Q: A tryptophan on a strand of the ribosomal silencing factor RsfS offers a binder a broad, flat ring to lean against. How does this nanobody meet it?

The target is: MLASFCAKITEEKLAHEVLILNLTEIEVSPSDYFVICSCDSDVQIAAVVDEIMFECRESDIKKPRVEGLKGGTWVILDFFDVVVHVMHKKARDFYKLEKLWGDAVFSKLSKSGRTITIKNDELKSLLM

The starting nanobody is: EVQLVESGGGLVQAGGSLRLSCVASGITLSPLLNAWYRQPPGNERDWVATIYPVITRYADSVKGRFTVSRDNAKNTLYLQMNSLEPEDTATYYCWDRYNQIWGQGTLVTVSS

Computed backbone of the complex, before any changes:
Amino acid sequence: MLASFCAKITEEKLAHEVLILNLTEIEVSPSDYFVICSCDSDVQIAAVVDEIMFECRESDIKKPRVEGLKGGTWVILDFFDVVVHVMHKKARDFYKLEKLWGDAVFSKLSKSGRTITIKNDELKSLLM
Amino acid sequence: EVQLVESGGGLVQAGGSLRLSCVASGITLSPLLNAWYRQPPGNERDWVATIYPVITRYADSVKGRFTVSRDNAKNTLYLQMNSLEPEDTATYYCWDRYNQIWGQGTLVTVSS
């Protein structure tokens, strides 16, 4: 699954607050999945982007369209069906992108790399 | 009352240009995410463009011809449409994700 593939790479590059949002139940969503992660610096953002691009090449995955890299605070990798949001932590906290899509199905990665759906009190806390 | 109102639609010859406006009232347009969608006659609503604070994203069918922009001072979202083709004929809707509301739509008809 492309979304979990990208999410694993962001964690390997030490991004944090990594979420997978399933938008497929949302009627007019512009994509099927978002991956959202937080980075501490523009250098780390660039490193995450570079690693995703490298791993796509090595796995014969069509490269995404990359936008926002020169700004250094919020970059997207647009695979059409999957959009990866690589955000500086300050932009993540200010815009609260995950709240905007609160009707999505939220998942995270376990320590073993498995996708775990976020439910109940954890979901409520995340969307507060 | 919160609402979005589109305007600027009309009849235009192929190759022409139109500028659509979407004015928000009762709320401030979200600085995070706004979008344009269109519904061709007899078809489902299709995504056209999305604007984020620092980036824009376009459907392949309109990239290079359409430009989305936002004027926060006027609380207005714009869609500049150039090099219009008959296939662009549709009712165009603006959408604000934060408030989960749609505009009424504005009809664009492109004739050959």
């Amino acid at each position: 699954m492309l979304a979990s593939f990208c999410a694993k790479i962001t964690e390997e590059k030490l991004a944090h607050e990594v979420l997978i949002l399933n938008l497929t139940e949302i009627e007019v969503s512009p994509s099927d999945y978002f991956v959202i992660c937080s980075c501490d610096s523009d250098v780390q953002i660039a490193a995450v982007v570079d690693e995703i691009m490298f791993e796509c090449r090595e796995s014969d995955i069509k490269k995404p369209r990359v936008e926002g890299l020169k700004g250094g605070t919020w970059v997207i990798l647009d695979f059409f069906d999957v959009v990866v949001h690589v955000m500086h932590k300050k932009a993540r906290d200010f815009y609260k992108l995950e709240k905007l899509w609160g009707d999505a199905v939220f998942s995270k990665l376990s320590k073993s790399g498995r996708t775990i759906t976020i439910k109940n009190d954890e979901l409520k806390s995340l969307l507060m | 009352e919160v609402q979005l109102v589109e305007s600027g639609g009309g009849l235009v010859q192929a190759g022409g240009s139109l500028r659509l406006s979407c004015v928000a009232s009762g709320i401030t347009l979200s600085p995070l995410l706004n979008a344009w969608y269109r519904q061709p006659p007899g078809n489902e609503r299709d995504w056209v463009a999305t604007i984020y604070p620092v980036i824009t994203r376009y459907a392949d069918s309109v990239k290079g011809r359409f430009t989305v922009s936002r004027d926060n001072a006027k609380n207005t979202l714009y869609l500049q449409m150039n090099s219009l083709e008959p296939e662009d004929t549709a009712t165009y809707y603006c959408w604000d994700r934060y408030n989960q509301i749609w505009g009424q739509g504005t009809l664009v008809t492109v004739s050959s």

A: Every structure and outcome here is predicted by computer, and none comes from a binding measurement. Numbering runs sequentially along each chain, without an antibody scheme. That tryptophan is the target's W74, and the binder surrounds it with L32 from CDR1 and Y52, P53 and V54 from CDR2. Nearby, binder R57 forms a salt bridge with target D78. In CDR3, binder R97 pairs with target D103 and lies against the target's helical residues L100 and W101.

Q: Each candidate is compared with the incumbent, the best design so far. What does the replacement Y98D in CDR3 do?

A: Predicted binding is stronger, so Y98D is carried forward. The tyrosine rests on target L100, whereas the small, charged aspartate hardly reaches it. Elsewhere, binder W95 gains target V28, binder R57 trades a hydrogen bond to the target's P30 backbone for one to its S31, and binder L32 leaves target W74 and L97. The benefit may be indirect, since the aspartate finds no new partner.

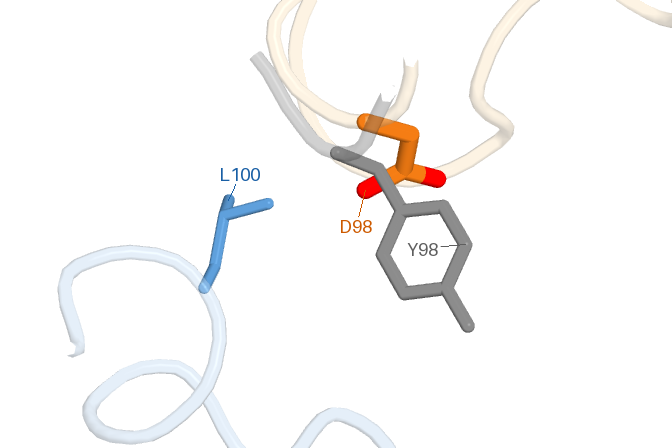
Y98D beside target L100, with the old side chain in gray, the new one in orange and the target in blue. Here and below, any dashes link polar atoms that lie close in one sampled model; a bond that most other predictions lack is treated as absent in the text.

Q: What about Y52N in CDR2?

A: This is a far poorer predicted binder. The tyrosine lies against target W74 and H85, and with asparagine the nanobody cannot be placed reliably. A short polar amide probably cannot stand in for a ring among those aromatic neighbours.

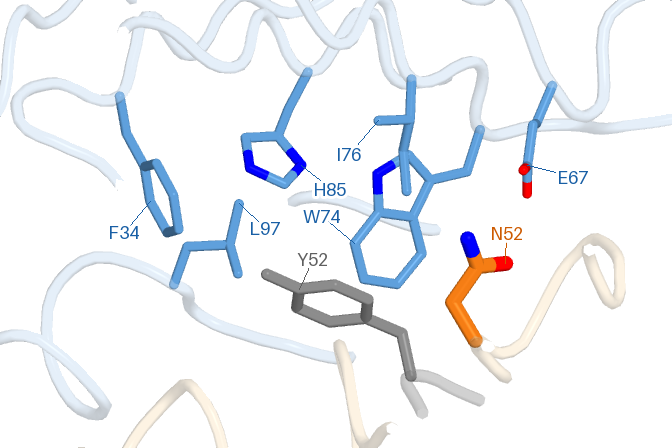
Y52N with target F34, E67, W74, I76, H85 and L97.

Q: How does N34M in CDR1 fare?

A: Predicted affinity is lower. Binder N34 has no consistent contact with the target, yet methionine there leaves the binding arrangement uncertain. The contacts do not explain this result.

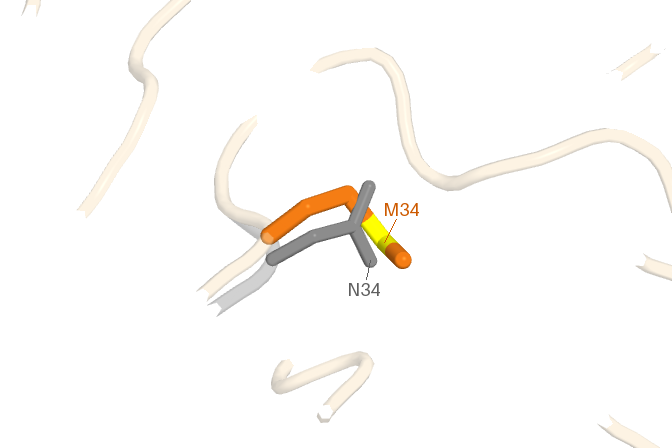
N34M, with no target residue near enough to be drawn.

Q: And R97H in CDR3?

A: It makes a poorer predicted binder. Histidine keeps the hydrogen bond to the target's L100 backbone and still touches L100 and W101, but the salt bridge to target D103 goes, plausibly because histidine is shorter and mostly uncharged. Binder W47 also loses target F80, and binder R57 its bond to target S31.

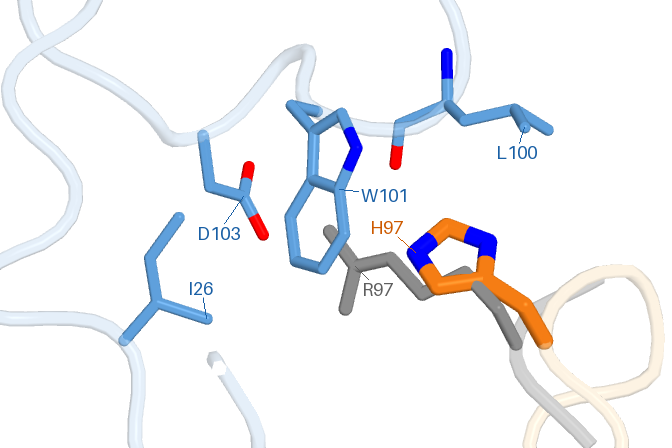
R97H among target I26, L100, W101 and D103.

Q: What happens with Y52F, which removes only the hydroxyl?

A: Predicted binding is weaker. Phenylalanine still meets target W74 and H85, while binder R57 loses its hydrogen bond to target S31. The hydroxyl seems to matter, though it has no evident bonding partner on the target in this arrangement.

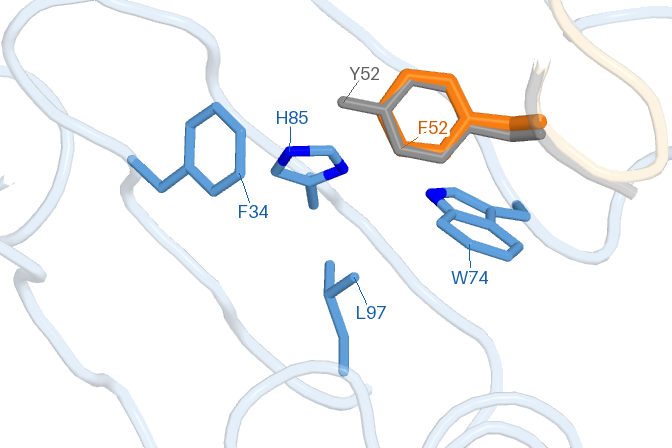
Y52F next to target F34, W74, H85 and L97.

Q: And Y52V at the same position?

A: Predicted affinity is much lower. The ring that meets target W74 and H85 is gone, and no dependable complex emerges. Hydrophobic character alone appears insufficient, as valine has neither the reach nor the flat face of tyrosine.

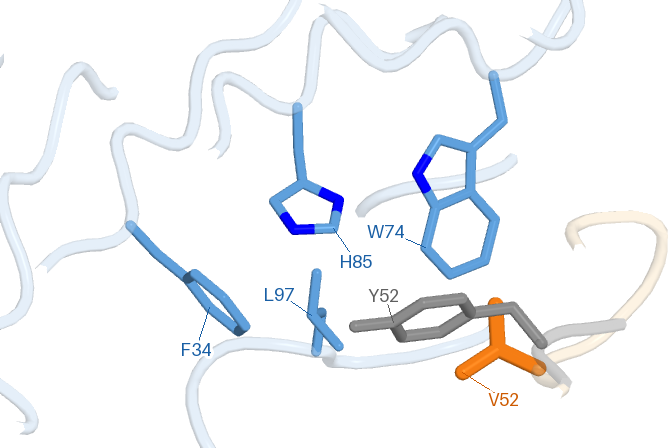
Y52V overlaid on the earlier pose, with target F34, W74, H85 and L97.

Q: What does Y52R give?

A: The candidate is a much poorer predicted binder, with no trustworthy position on the target. Arginine has length, but its flexible, charged side chain is presumably a bad substitute for a ring beside target W74 and H85.

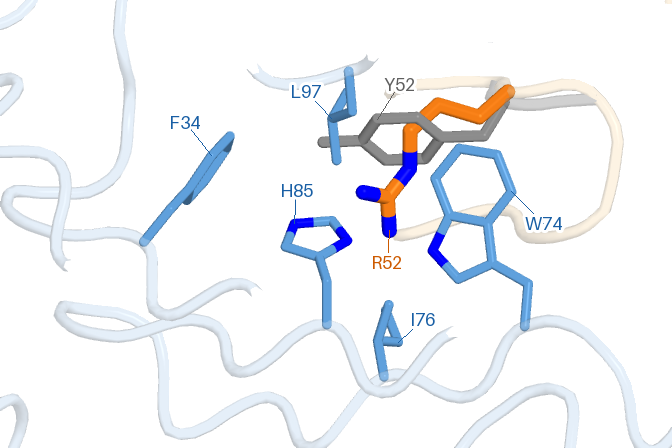
Y52R overlaid on the earlier pose, with target F34, W74, I76, H85 and L97.

Q: Further along CDR2, how does R57N do?

A: Predicted binding is far weaker. In the incumbent, the arginine forms a salt bridge with target D78 and hydrogen bonds to target S31 and the F80 backbone. With asparagine the placement becomes doubtful, probably because both charge and reach are lost.

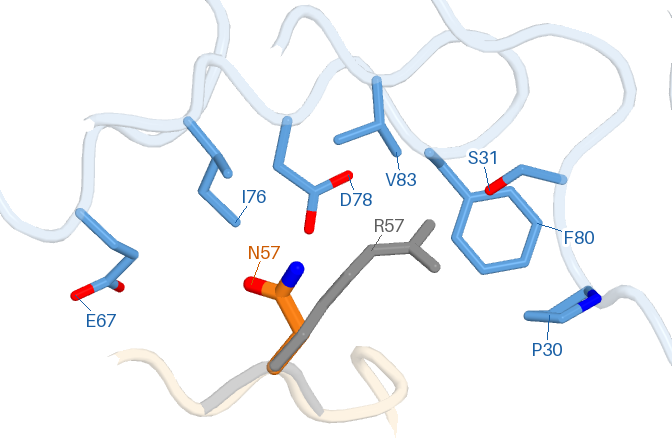
R57N overlaid on the earlier pose, near target P30, S31, D78 and F80.

Q: What is the effect of P53V, also in CDR2?

A: Predicted binding is far stronger, and the incumbent becomes P53V/Y98D. Proline touches target W74 and Y95, whereas valine touches W74 and I76, and the nanobody shifts on the site. Binder L32 regains target W74, binder W47 moves from target P30 to E27 and V28, and binder Y37 loses its contact and hydrogen bond with target V28. Valine may suit the hydrophobic strand surface, and removing proline's backbone constraint may let the loop settle differently.

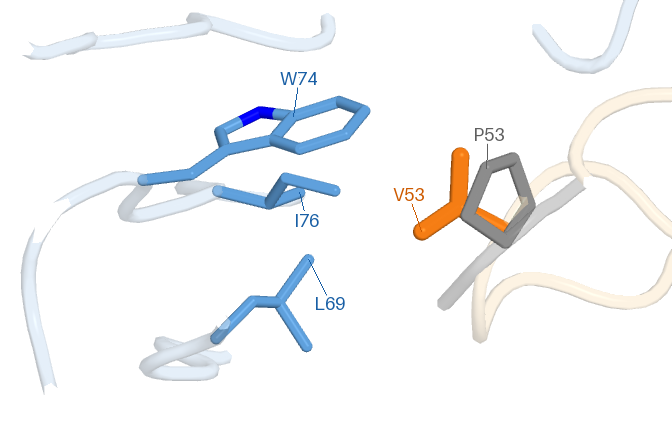
P53V with target L69, W74 and I76, the old binder overlaid on the new pose.

Q: Back in CDR3, what about D98E?

A: Predicted affinity is higher, making P53V/Y98E the incumbent. Glutamate keeps the charge on a longer arm and, like aspartate, only grazes target L100. Binder R97 picks up contact with target W101, while binder L33 loses target L100. The gain may come through the neighbouring arginine.

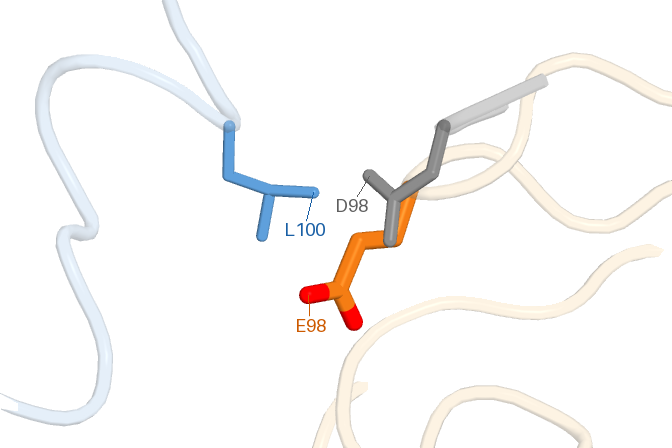
D98E alongside target L100.

Q: How does Y52M fare on this incumbent?

A: It is a far poorer predicted binder. The tyrosine now sits among target P30, F34, H85 and W101, with a hydrogen bond to H85. Methionine reaches only target W74 and H85, without that bond, and the nanobody moves. Despite some new contacts, binder W47 leaves target E27 and V28, and binder T50 loses its hydrogen bond to the V28 backbone. A flexible chain apparently cannot fill this pocket as the ring does.

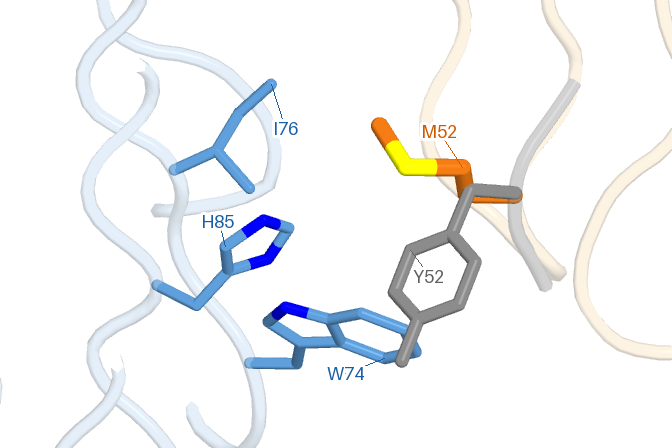
Y52M with target W74, I76 and H85, the old binder overlaid on the new pose.

Q: And R57L?

A: Predicted affinity is far lower. Arginine here bonds to the backbones of target P30 and F80 and pairs with target D78. Leucine retains only contact with P30, and the binder shifts. The likely cause is that a hydrocarbon side chain can supply none of those polar interactions.

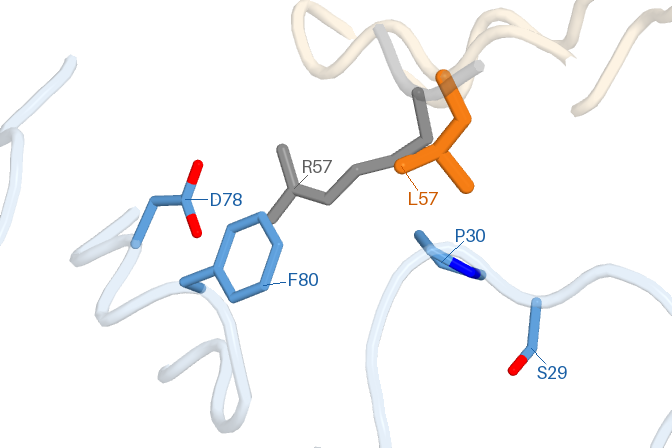
R57L near target S29, P30, D78 and F80.

Q: What does I55V do in CDR2?

A: Predicted binding is weaker. Isoleucine rests against target D78 and V83, but valine, one carbon smaller, misses V83. Binder T50 also loses its packing against target V28. The position seems to need the extra reach.

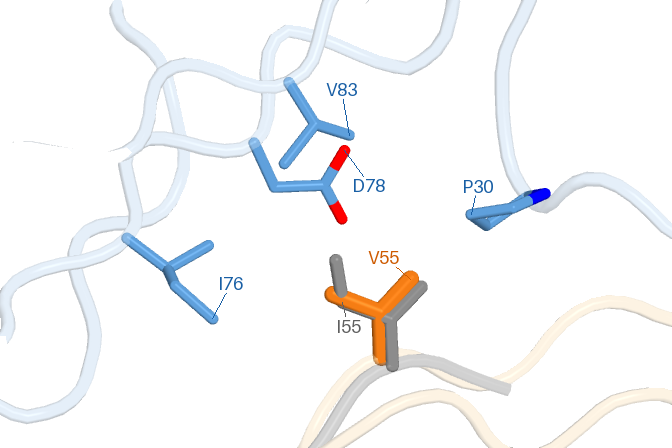
I55V with target P30, I76, D78 and V83.

Q: What about I55G?

A: That gives a much poorer predicted binder, whose position on the target is unresolved. Glycine leaves no side chain to meet target D78 and V83, and it may also loosen the loop.

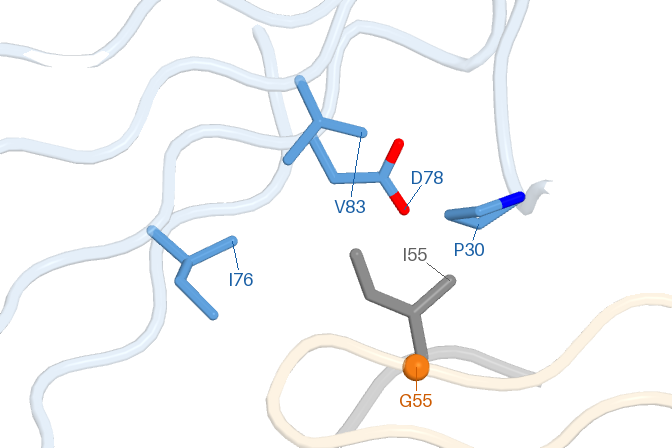
I55G overlaid on the earlier pose, with target P30, I76, D78 and V83.

Q: And I55L?

A: Predicted affinity is about the same, so the incumbent keeps I55. Leucine preserves contact with target D78 and V83 and adds I76, while binder L32 gains target L97. An aliphatic side chain of this size appears sufficient, with no clear return from the added contacts.

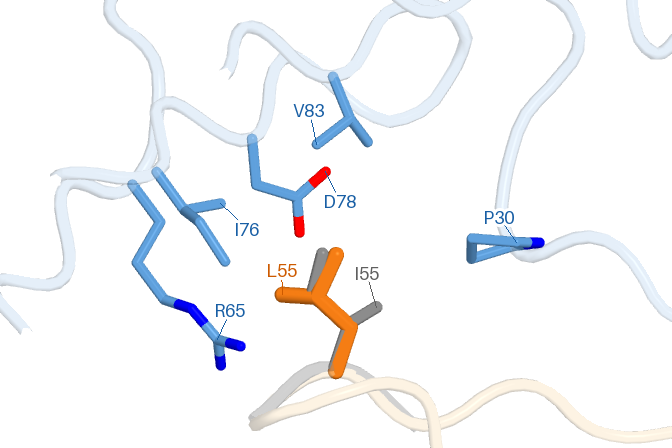
I55L among target P30, R65, I76, D78 and V83.

Q: How does V53I compare?

A: Predicted binding is essentially unchanged, and V53 stays. Both side chains lie against target W74 and I76, although with isoleucine binder L32 loses W74. The spot seems to accept either branched hydrophobic residue.

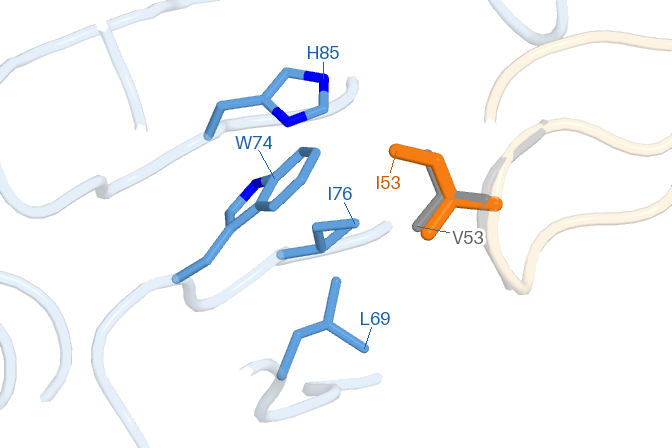
V53I beside target L69, W74, I76 and H85.

Q: In CDR1, what comes of L33H?

A: Predicted affinity is lower. Leucine spans target V28 and W101, while histidine keeps only W101. Binder T50 also loses its hold on V28, and binder W47 leaves target E27. Gains elsewhere, including a hydrogen bond from binder Y52 to target W101, do not compensate. The more polar ring probably suits V28 less well.

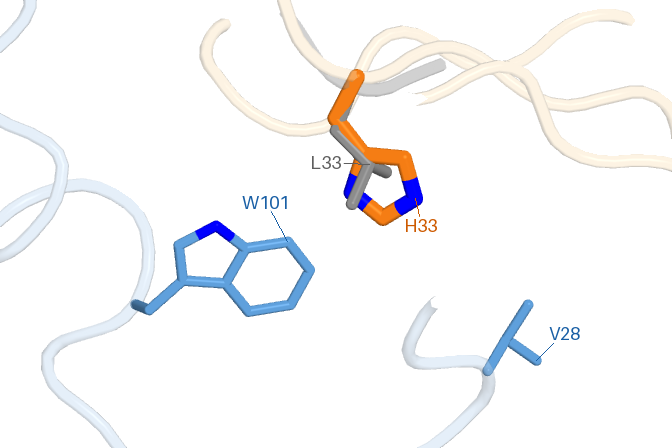
L33H with target V28 and W101.

Q: What about R57Q?

A: Predicted binding is much weaker. Glutamine hydrogen bonds to the backbones of target S29 and P30, but loses target F80 and the salt bridge to D78, and several surrounding contacts rearrange. Taken with asparagine and leucine, this suggests that the position needs arginine's charge and length.

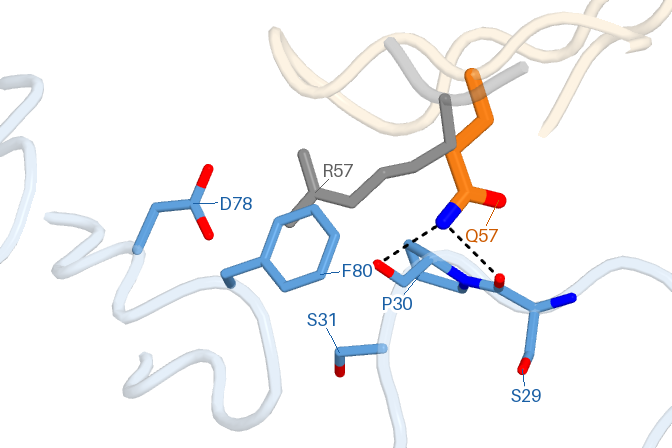
R57Q near target S29, P30, S31, D78 and F80.

Q: And Y52W?

A: The candidate is a poorer predicted binder. Tryptophan keeps the tyrosine's partners, including the hydrogen bond to target H85, and adds target L97 and L100. However, binder T50 loses its bond and packing with target V28, and binder W47 loses target E27. The larger ring may fit at the expense of the binder's grip on that target loop.

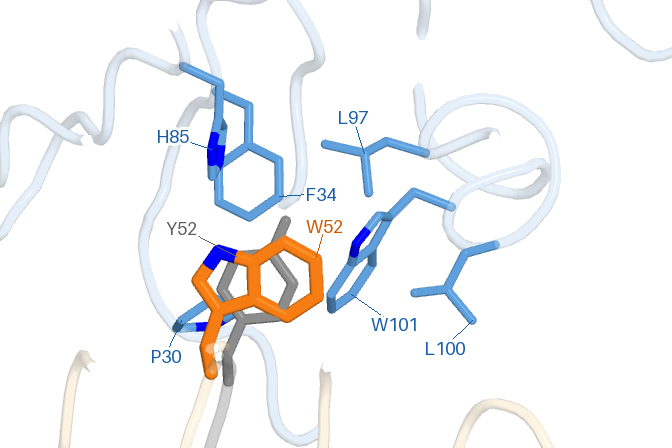
Y52W among target P30, F34, H85, L97, L100 and W101.

Q: Which design comes out best overall?

A: P53V/Y98E, a far better predicted binder than the starting nanobody, with a confidently modelled interface. Its sequence is: EVQLVESGGGLVQAGGSLRLSCVASGITLSPLLNAWYRQPPGNERDWVATIYVVITRYADSVKGRFTVSRDNAKNTLYLQMNSLEPEDTATYYCWDRENQIWGQGTLVTVSS

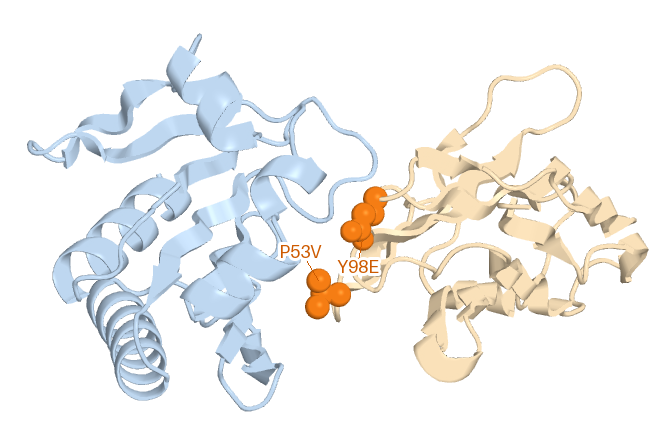
The whole complex, with the target in pale blue, the binder in pale orange and the P53V/Y98E side chains as orange spheres.

Q: So what does this target want from a binder?

A: The predictions favor an interface built around CDR2. Binder position 52 is best as tyrosine, nestled among target P30, F34, H85 and W101 and bonded to H85. Position 57 calls for arginine, which pairs with target D78 and bonds to the nearby backbone. Valine or isoleucine at 53 covers target W74 and I76, and isoleucine or leucine at 55 reaches target V83.

Around that core, they favor binder L33 across target V28 and W101, and binder R97 paired with target D103. An acidic residue at binder position 98, preferably glutamate, also helps, though it makes little contact itself.

They weigh most heavily against a non-aromatic residue at binder position 52, a neutral one at 57, glycine at 55 and keeping proline at 53. Phenylalanine or tryptophan at 52, valine at 55, histidine at 33 or 97 and methionine at 34 cost less, but are still disfavored. Extra contacts alone do not raise predicted affinity, particularly when the binder gives up its hold on target E27 and V28 to make them.